# Substitutions in a minibinder against a PAS domain-containing protein

The target is a PAS domain-containing protein from Eubacteriales.

Target sequence: MVNARGCITALNRAAELILGGAATALTGRPIQEVAPGSGLPEVLETGQLQTSRRVVINGKHLVSNLSPVTHDGRVVGAVAVRPVPWL

Starting minibinder: MSQFKFDLEQFKGGDKKLVKLALEKLRRQFREQVKQAGRELTPEEEERLFQQQLESDFIAVSID

A model of the two together, with the target as the first chain:
Amino acid sequence: MVNARGCITALNRAAELILGGAATALTGRPIQEVAPGSGLPEVLETGQLQTSRRVVINGKHLVSNLSPVTHDGRVVGAVAVRPVPWL
Amino acid sequence: MSQFKFDLEQFKGGDKKLVKLALEKLRRQFREQVKQAGRELTPEEEERLFQQQLESDFIAVSID
């Protein structure tokens, strides 16, 4: 069975700390290998926004907003960011 | 434009097209969240808070 797969294409310095690696080492790797349970492959498959999803990455418990990225009506990727806490 | 100082060069990785699309999506979603929270922000406050979100954890993946 072939599931939609997402390969890491961009991350900031804070994400390097959470993932435990440098961007040069992580870019191009499947997110399922680097951060199992991140939820990003599910967003790629469904195209559905997931807000305030609890994930565990590298032993860290986080809450993330997971958003599909679309181009011309197609899902081409997904992005995870922290929720804005004051909202 | 010319005020996108906090832009693609801050993100490590090679797919700048995907990052641009992700930033556009995130900004729309941020504005919707502010609206749903009932907050009225000046454009300056909105930009500052959005940039603060981008400085938190950011991970983008692409379909290959």

All structures and binding outcomes here are computer predictions, not measurements.

## Mutant 1: Q53M

The takeaway for Q53M is that predicted binding holds steady. In the binder's third helix, Q53 lies against target V81 and V84 and hydrogen-bonds to the backbone of target R82. Methionine keeps both valine contacts but cannot make that bond, which suggests the bond is dispensable if the packing survives. The starting design remains the incumbent.

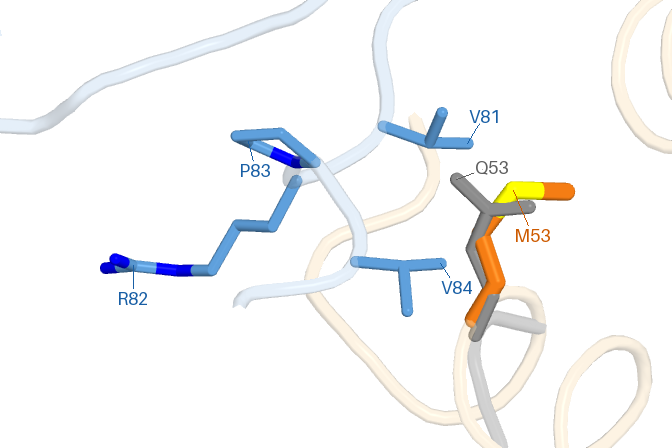
Q53M beside target V81, R82, P83 and V84, with the old side chain gray, the new one orange and target residues blue. Throughout, dashed lines are the polar contacts of just the one model drawn; only those that persist from model to model count as bonds in the text.

## Mutant 2: S62Y

Under S62Y, predicted affinity moves downward. S62 sits in the binder's strand, pairing backbone to backbone with target C7 and touching target T9. With tyrosine, the binder cannot be placed reliably, so there are no new contacts to read. The ring may be too bulky here, and serine stays.

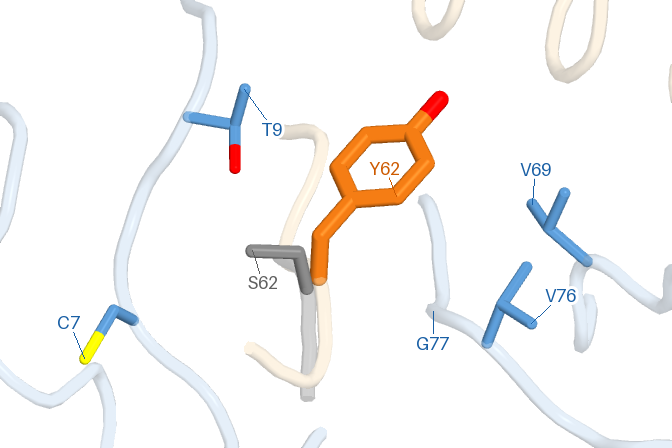
S62Y with target C7, T9, V69 and V76.

## Mutant 3: Q29D

Carrying Q29D, the binder is predicted to interact more strongly than the incumbent does. This second-helix position keeps its hydrogen bond to target S67 and gains contact with target L49. Binder K25 now also bonds to S67, so the shorter, charged aspartate may help organize this polar patch.

Elsewhere, binder S56 bonds to the backbone of target R82 and binder F58 reaches target A10, while binder L21 leaves target V69. This mutant becomes the incumbent.

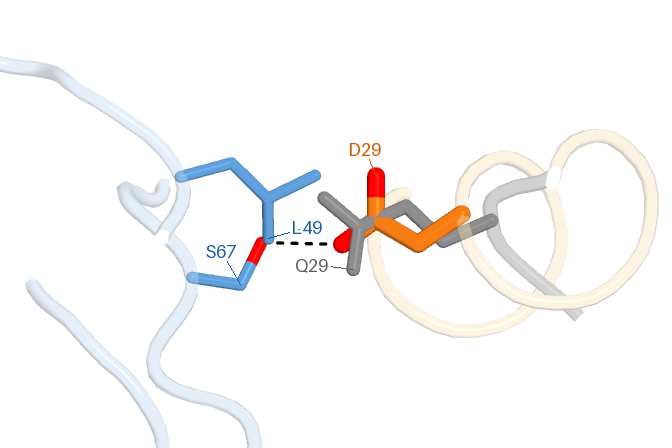
Q29D beside target L49 and S67.

## Mutant 4: S62V

With S62V, the binder's predicted hold loosens sharply. Valine preserves the backbone bond to target C7 but rests against that residue instead of target T9. Binder S56 loses its bond to target R82, while binder D64 gains a backbone bond to target R5. A branched side chain may fit poorly in this version of the strand, though these small shifts hardly explain so large a loss. The incumbent stands.

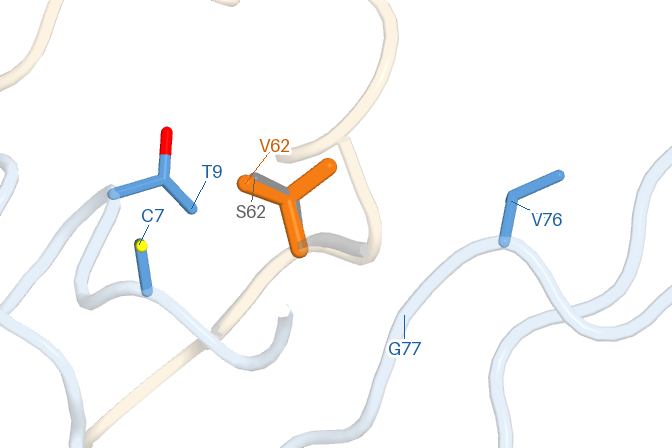
S62V with target C7, T9, V76 and G77.

## Mutant 5: D64Q

Once D64Q is introduced, binding is expected to stay level with the incumbent. The binder's terminal aspartate only grazes target R5, whereas the longer, neutral glutamine settles against target C7. A chain end is often mobile, which may limit the value of one added contact. The incumbent is unchanged.

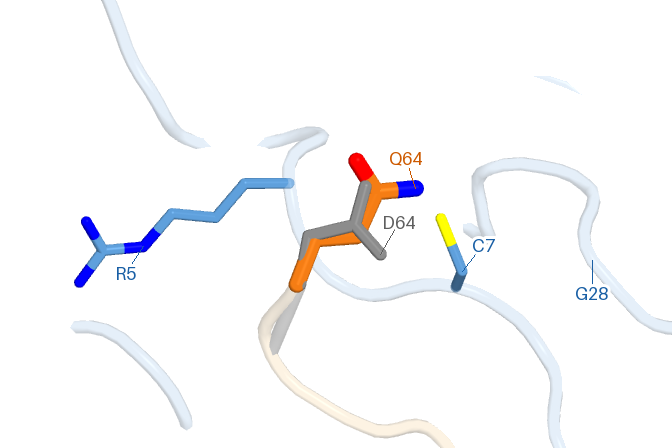
D64Q near target R5, C7 and G28.

## Mutant 6: A37P+L49Q+Q53I

Predicted binding under A37P+L49Q+Q53I is severely impaired. In the third helix, binder L49 lies against target W86, which glutamine only brushes. Isoleucine at 53 keeps target V81 but loses V84 and the R82 bond. Proline removes the faint contacts of binder A37 and may distort the second helix. Lost hydrophobic packing is a plausible cause, but no single substitution can be blamed, and none is kept.

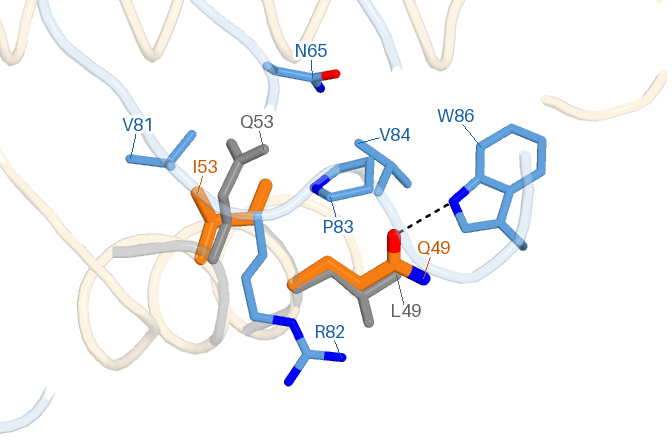
Q53I and L49Q with target V81, R82, V84 and W86.

## Mutant 7: A22Y+S56Y+A60V

The takeaway for A22Y+S56Y+A60V is that predicted binding deteriorates greatly. In the incumbent, binder A22 and A60 both touch target V79, A60 pairs with the backbone of target T9 and A10, and binder S56 bonds to target N12 and R82. All three side chains grow, and no dependable arrangement of the complex emerges. Crowding is a reasonable guess, though its source is unresolved. The incumbent stays.

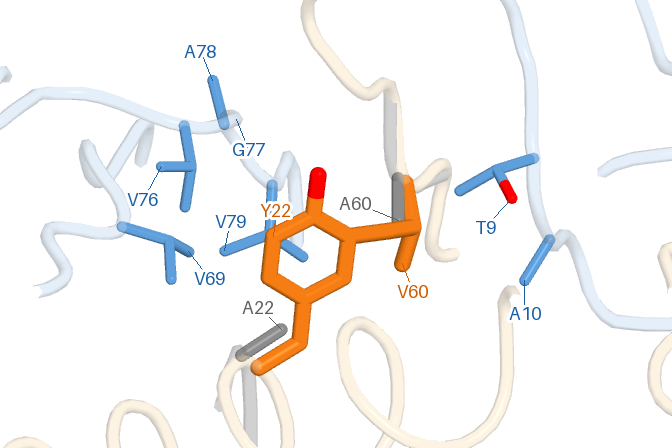
A60V and A22Y with target T9, A10, V69 and V79.

## Mutant 8: K25V+F58Y+I63V

Under K25V+F58Y+I63V, computed affinity falls. Valine at 25 trades a hydrogen bond to target S67 for contact with target V69. In the strand, tyrosine at 58 gains target L11 but loses A10, V79 and the backbone pairing with N12. The shorter valine at 63 keeps target V76 but no longer reaches L44 or V75. Any of these losses could contribute, and the mutant is set aside.

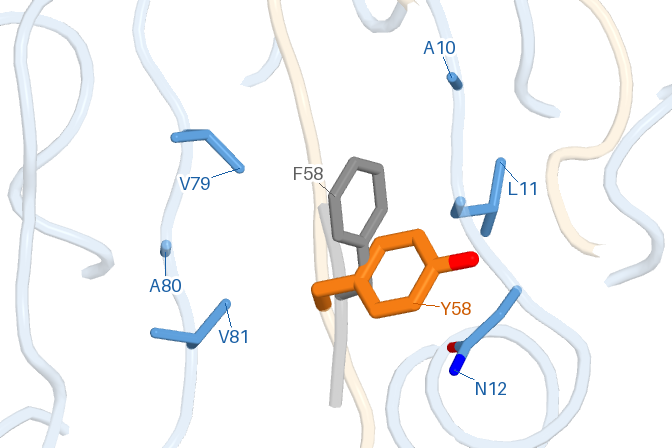
F58Y among target A10, L11, N12, V79 and V81.

## Mutant 9: A37V

Carrying A37V, the binder forms a modelled interaction that about matches the incumbent's. Alanine in the second helix skims target W86 and L87, while valine makes fuller contact with W86. Extra hydrophobic surface at this spot apparently adds little, so alanine stays.

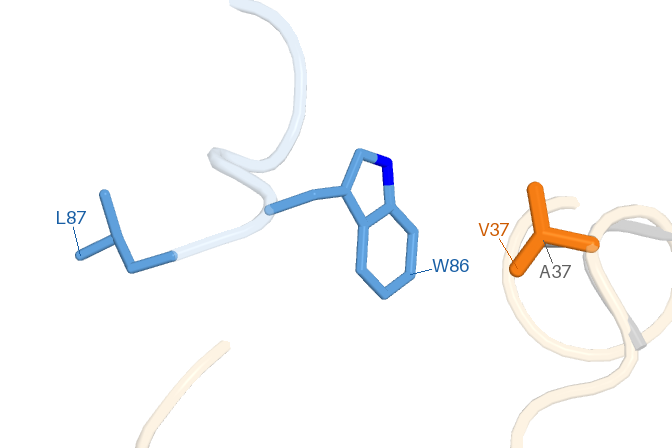
A37V beside target W86 and L87.

## Mutant 10: S56D+I59V+V61I

With S56D+I59V+V61I, the predicted hold is essentially unchanged. Aspartate at 56 replaces a hydrogen bond to the backbone of target R82 with a salt bridge to its side chain. Valine at 59 keeps target L19 but loses A15. Isoleucine at 61 retains all of valine's contacts in the largely hydrophobic pocket of target G6, C7, I8, I31, L40, L44 and A78. The substitutions may be individually neutral or may offset one another, and none is carried forward.

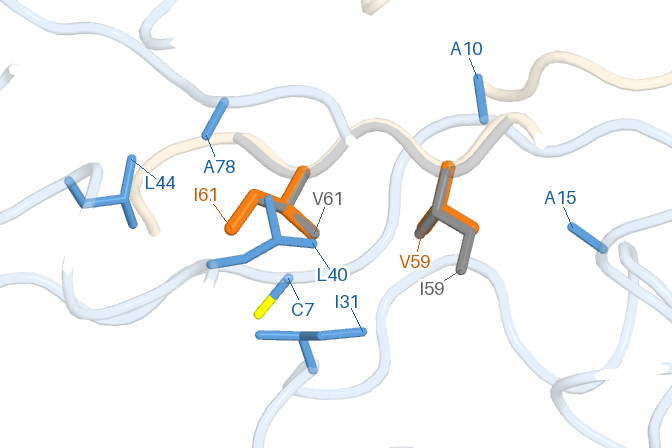
V61I and I59V with target A15, I31, L40, L44 and A78.

## Mutant 11: L26Y+I59F+V61I

Once L26Y+I59F+V61I is introduced, binding is expected to drop far below the incumbent's. Beforehand, binder L26 meets target V79 and V81, binder I59 meets target A15 and L19, and binder V61 fills its pocket. Afterward, the binder's placement is too uncertain to interpret. Since V61I is tolerated in mutant 10, suspicion falls on the two bulky aromatics, though neither is tested alone. The incumbent remains.

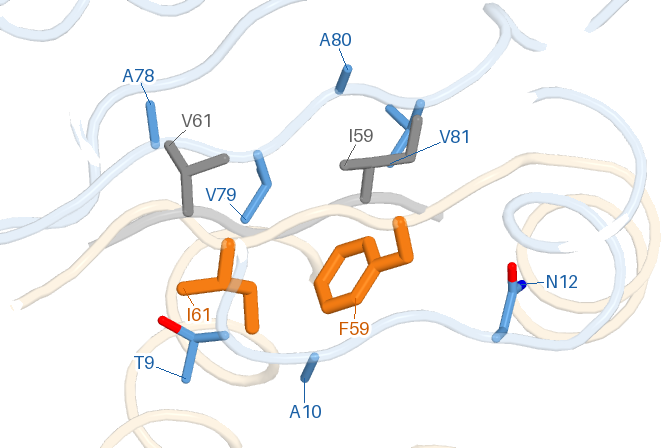
V61I and I59F with target T9, A10, A78, V79 and A80.

## Mutant 12: K12Q

Predicted binding under K12Q is preserved. From a binder loop, K12 forms a salt bridge with target E16, touches target A23 and pairs with the backbone of target L11. Glutamine gives up all of these and only grazes target T9 and T24, while binder S62 gains a hydrogen bond to T9. The lysine's contacts may be worth little, as often happens when water competes for charged groups. The incumbent keeps K12.

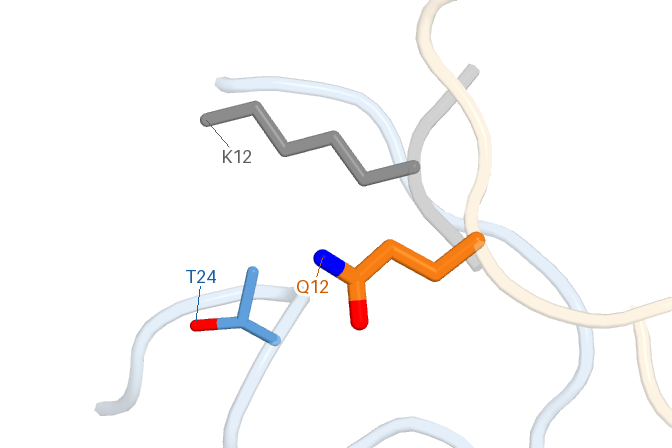
K12Q near target T24, with the old binder laid onto the new pose.

## Mutant 13: V61L

The takeaway for V61L is a steep decline in predicted binding. Leucine keeps the backbone bond to target A78 but loses packing against target C7, L44 and A78. Nearby, binder F58 leaves target A10 and binder A60 leaves target V79.

Isoleucine is the same size as leucine yet keeps the pocket contacts in mutant 10, so shape is the likely issue. Valine and isoleucine branch at the beta carbon, which suits a strand, whereas leucine branches one carbon farther out. Valine stays.

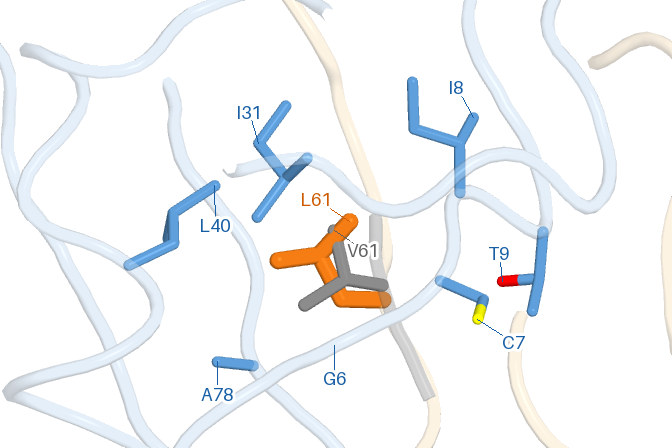
V61L among target G6, C7, I8, I31, L40 and A78.

## Mutant 14: K17R+Q33R+Q53L

Under K17R+Q33R+Q53L, predicted affinity moves far downward. In the second helix, arginine at 17 loses a faint contact with target H71, and arginine at 33 exchanges a hydrogen bond to target N65 for contact with target L87. Leucine at 53 keeps target V81 and V84 without the R82 bond, as the tolerated methionine does. That hints at a cost from Q33R, but binder K25 and S56 also lose hydrogen bonds, and the cause is not isolated. The incumbent stands.

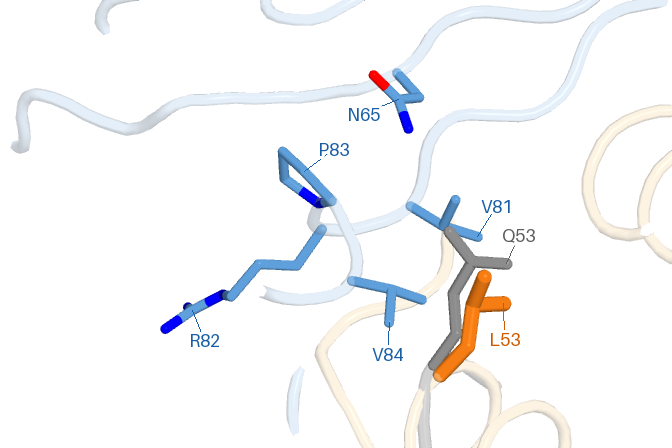
Q53L with target N65, V81, R82 and V84.

## Mutant 15: I63K

Carrying I63K, the binder forms a stronger predicted interaction than the incumbent. Lysine keeps this strand position's backbone bond to target V76 and its contacts with target L44, V75 and V76. Its long hydrocarbon stem can plausibly stand in for isoleucine while the charged tip stays in water. The only new contact is between binder Q52 and target P85, so the contacts leave the gain largely unexplained. I63K joins Q29D in the incumbent.

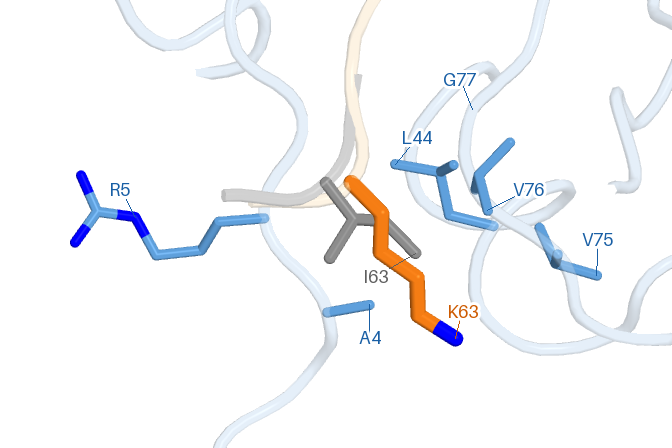
I63K beside target R5, L44, V75 and V76.

## Mutant 16: D57G+S62V+D64Q

With D57G+S62V+D64Q, the predicted hold tightens. Glycine, in the loop before the strand, gives up aspartate's salt bridge to target R82 and its contact with target I18. Valine at 62 keeps its backbone bond and touches both target C7 and T9. Glutamine at 64 pairs with the backbone of target R5 and lies against R5 and C7.

In the earlier incumbent, S62V alone is predicted to be very harmful and D64Q neutral, so context evidently matters. Glycine's flexibility might let the strand settle differently, or neighboring K63 might help, but neither idea is tested separately. All three substitutions are kept.

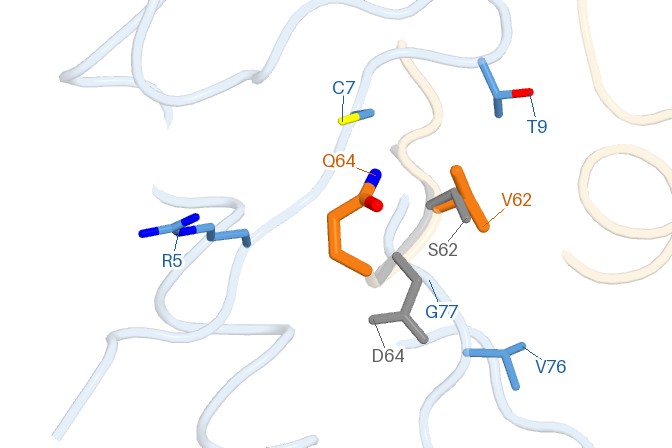
S62V and D64Q with target R5, C7, T9 and V76.

## The best design and what the target favors

The best design carries Q29D+D57G+S62V+I63K+D64Q. Its interface is modelled with confidence, and it is predicted to bind far better than the start.

Final sequence: MSQFKFDLEQFKGGDKKLVKLALEKLRRDFREQVKQAGRELTPEEEERLFQQQLESGFIAVVKQ

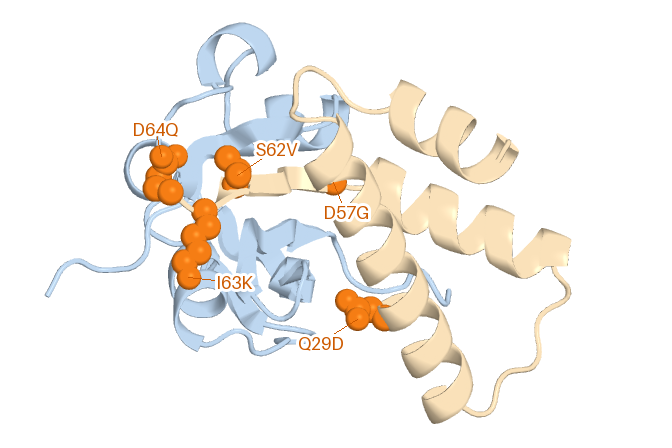
The whole final complex, with the target pale blue, the binder pale orange and side chains that differ from the start as orange spheres.

The predictions favor a binder strand, residues 58 to 63, whose backbone pairs with target C7 to N12 on one side and V76 to A80 on the other. Along it, they favor phenylalanine at 58, an aliphatic residue at 59, alanine at 60 and a beta-branched residue in the pocket at 61. Position 63 does best with lysine, which is long enough to reach target L44 and V75. Position 62 takes serine, with valine favored only in the company of G57, K63 and Q64.

On the binder's helices, the favored pattern is A22 and L26 against target V79, aspartate at 29 beside target S67, and glutamine or methionine at 53 across target V81 and V84.

The predictions argue against leucine at 61 and tyrosine at 62. Less certainly, because the evidence comes from combined substitutions, they disfavor aromatics at 22, 26, 56 and 59, added bulk at 60, arginine at 33 and proline at 37. An extra contact or salt bridge alone is a poor guide to predicted binding.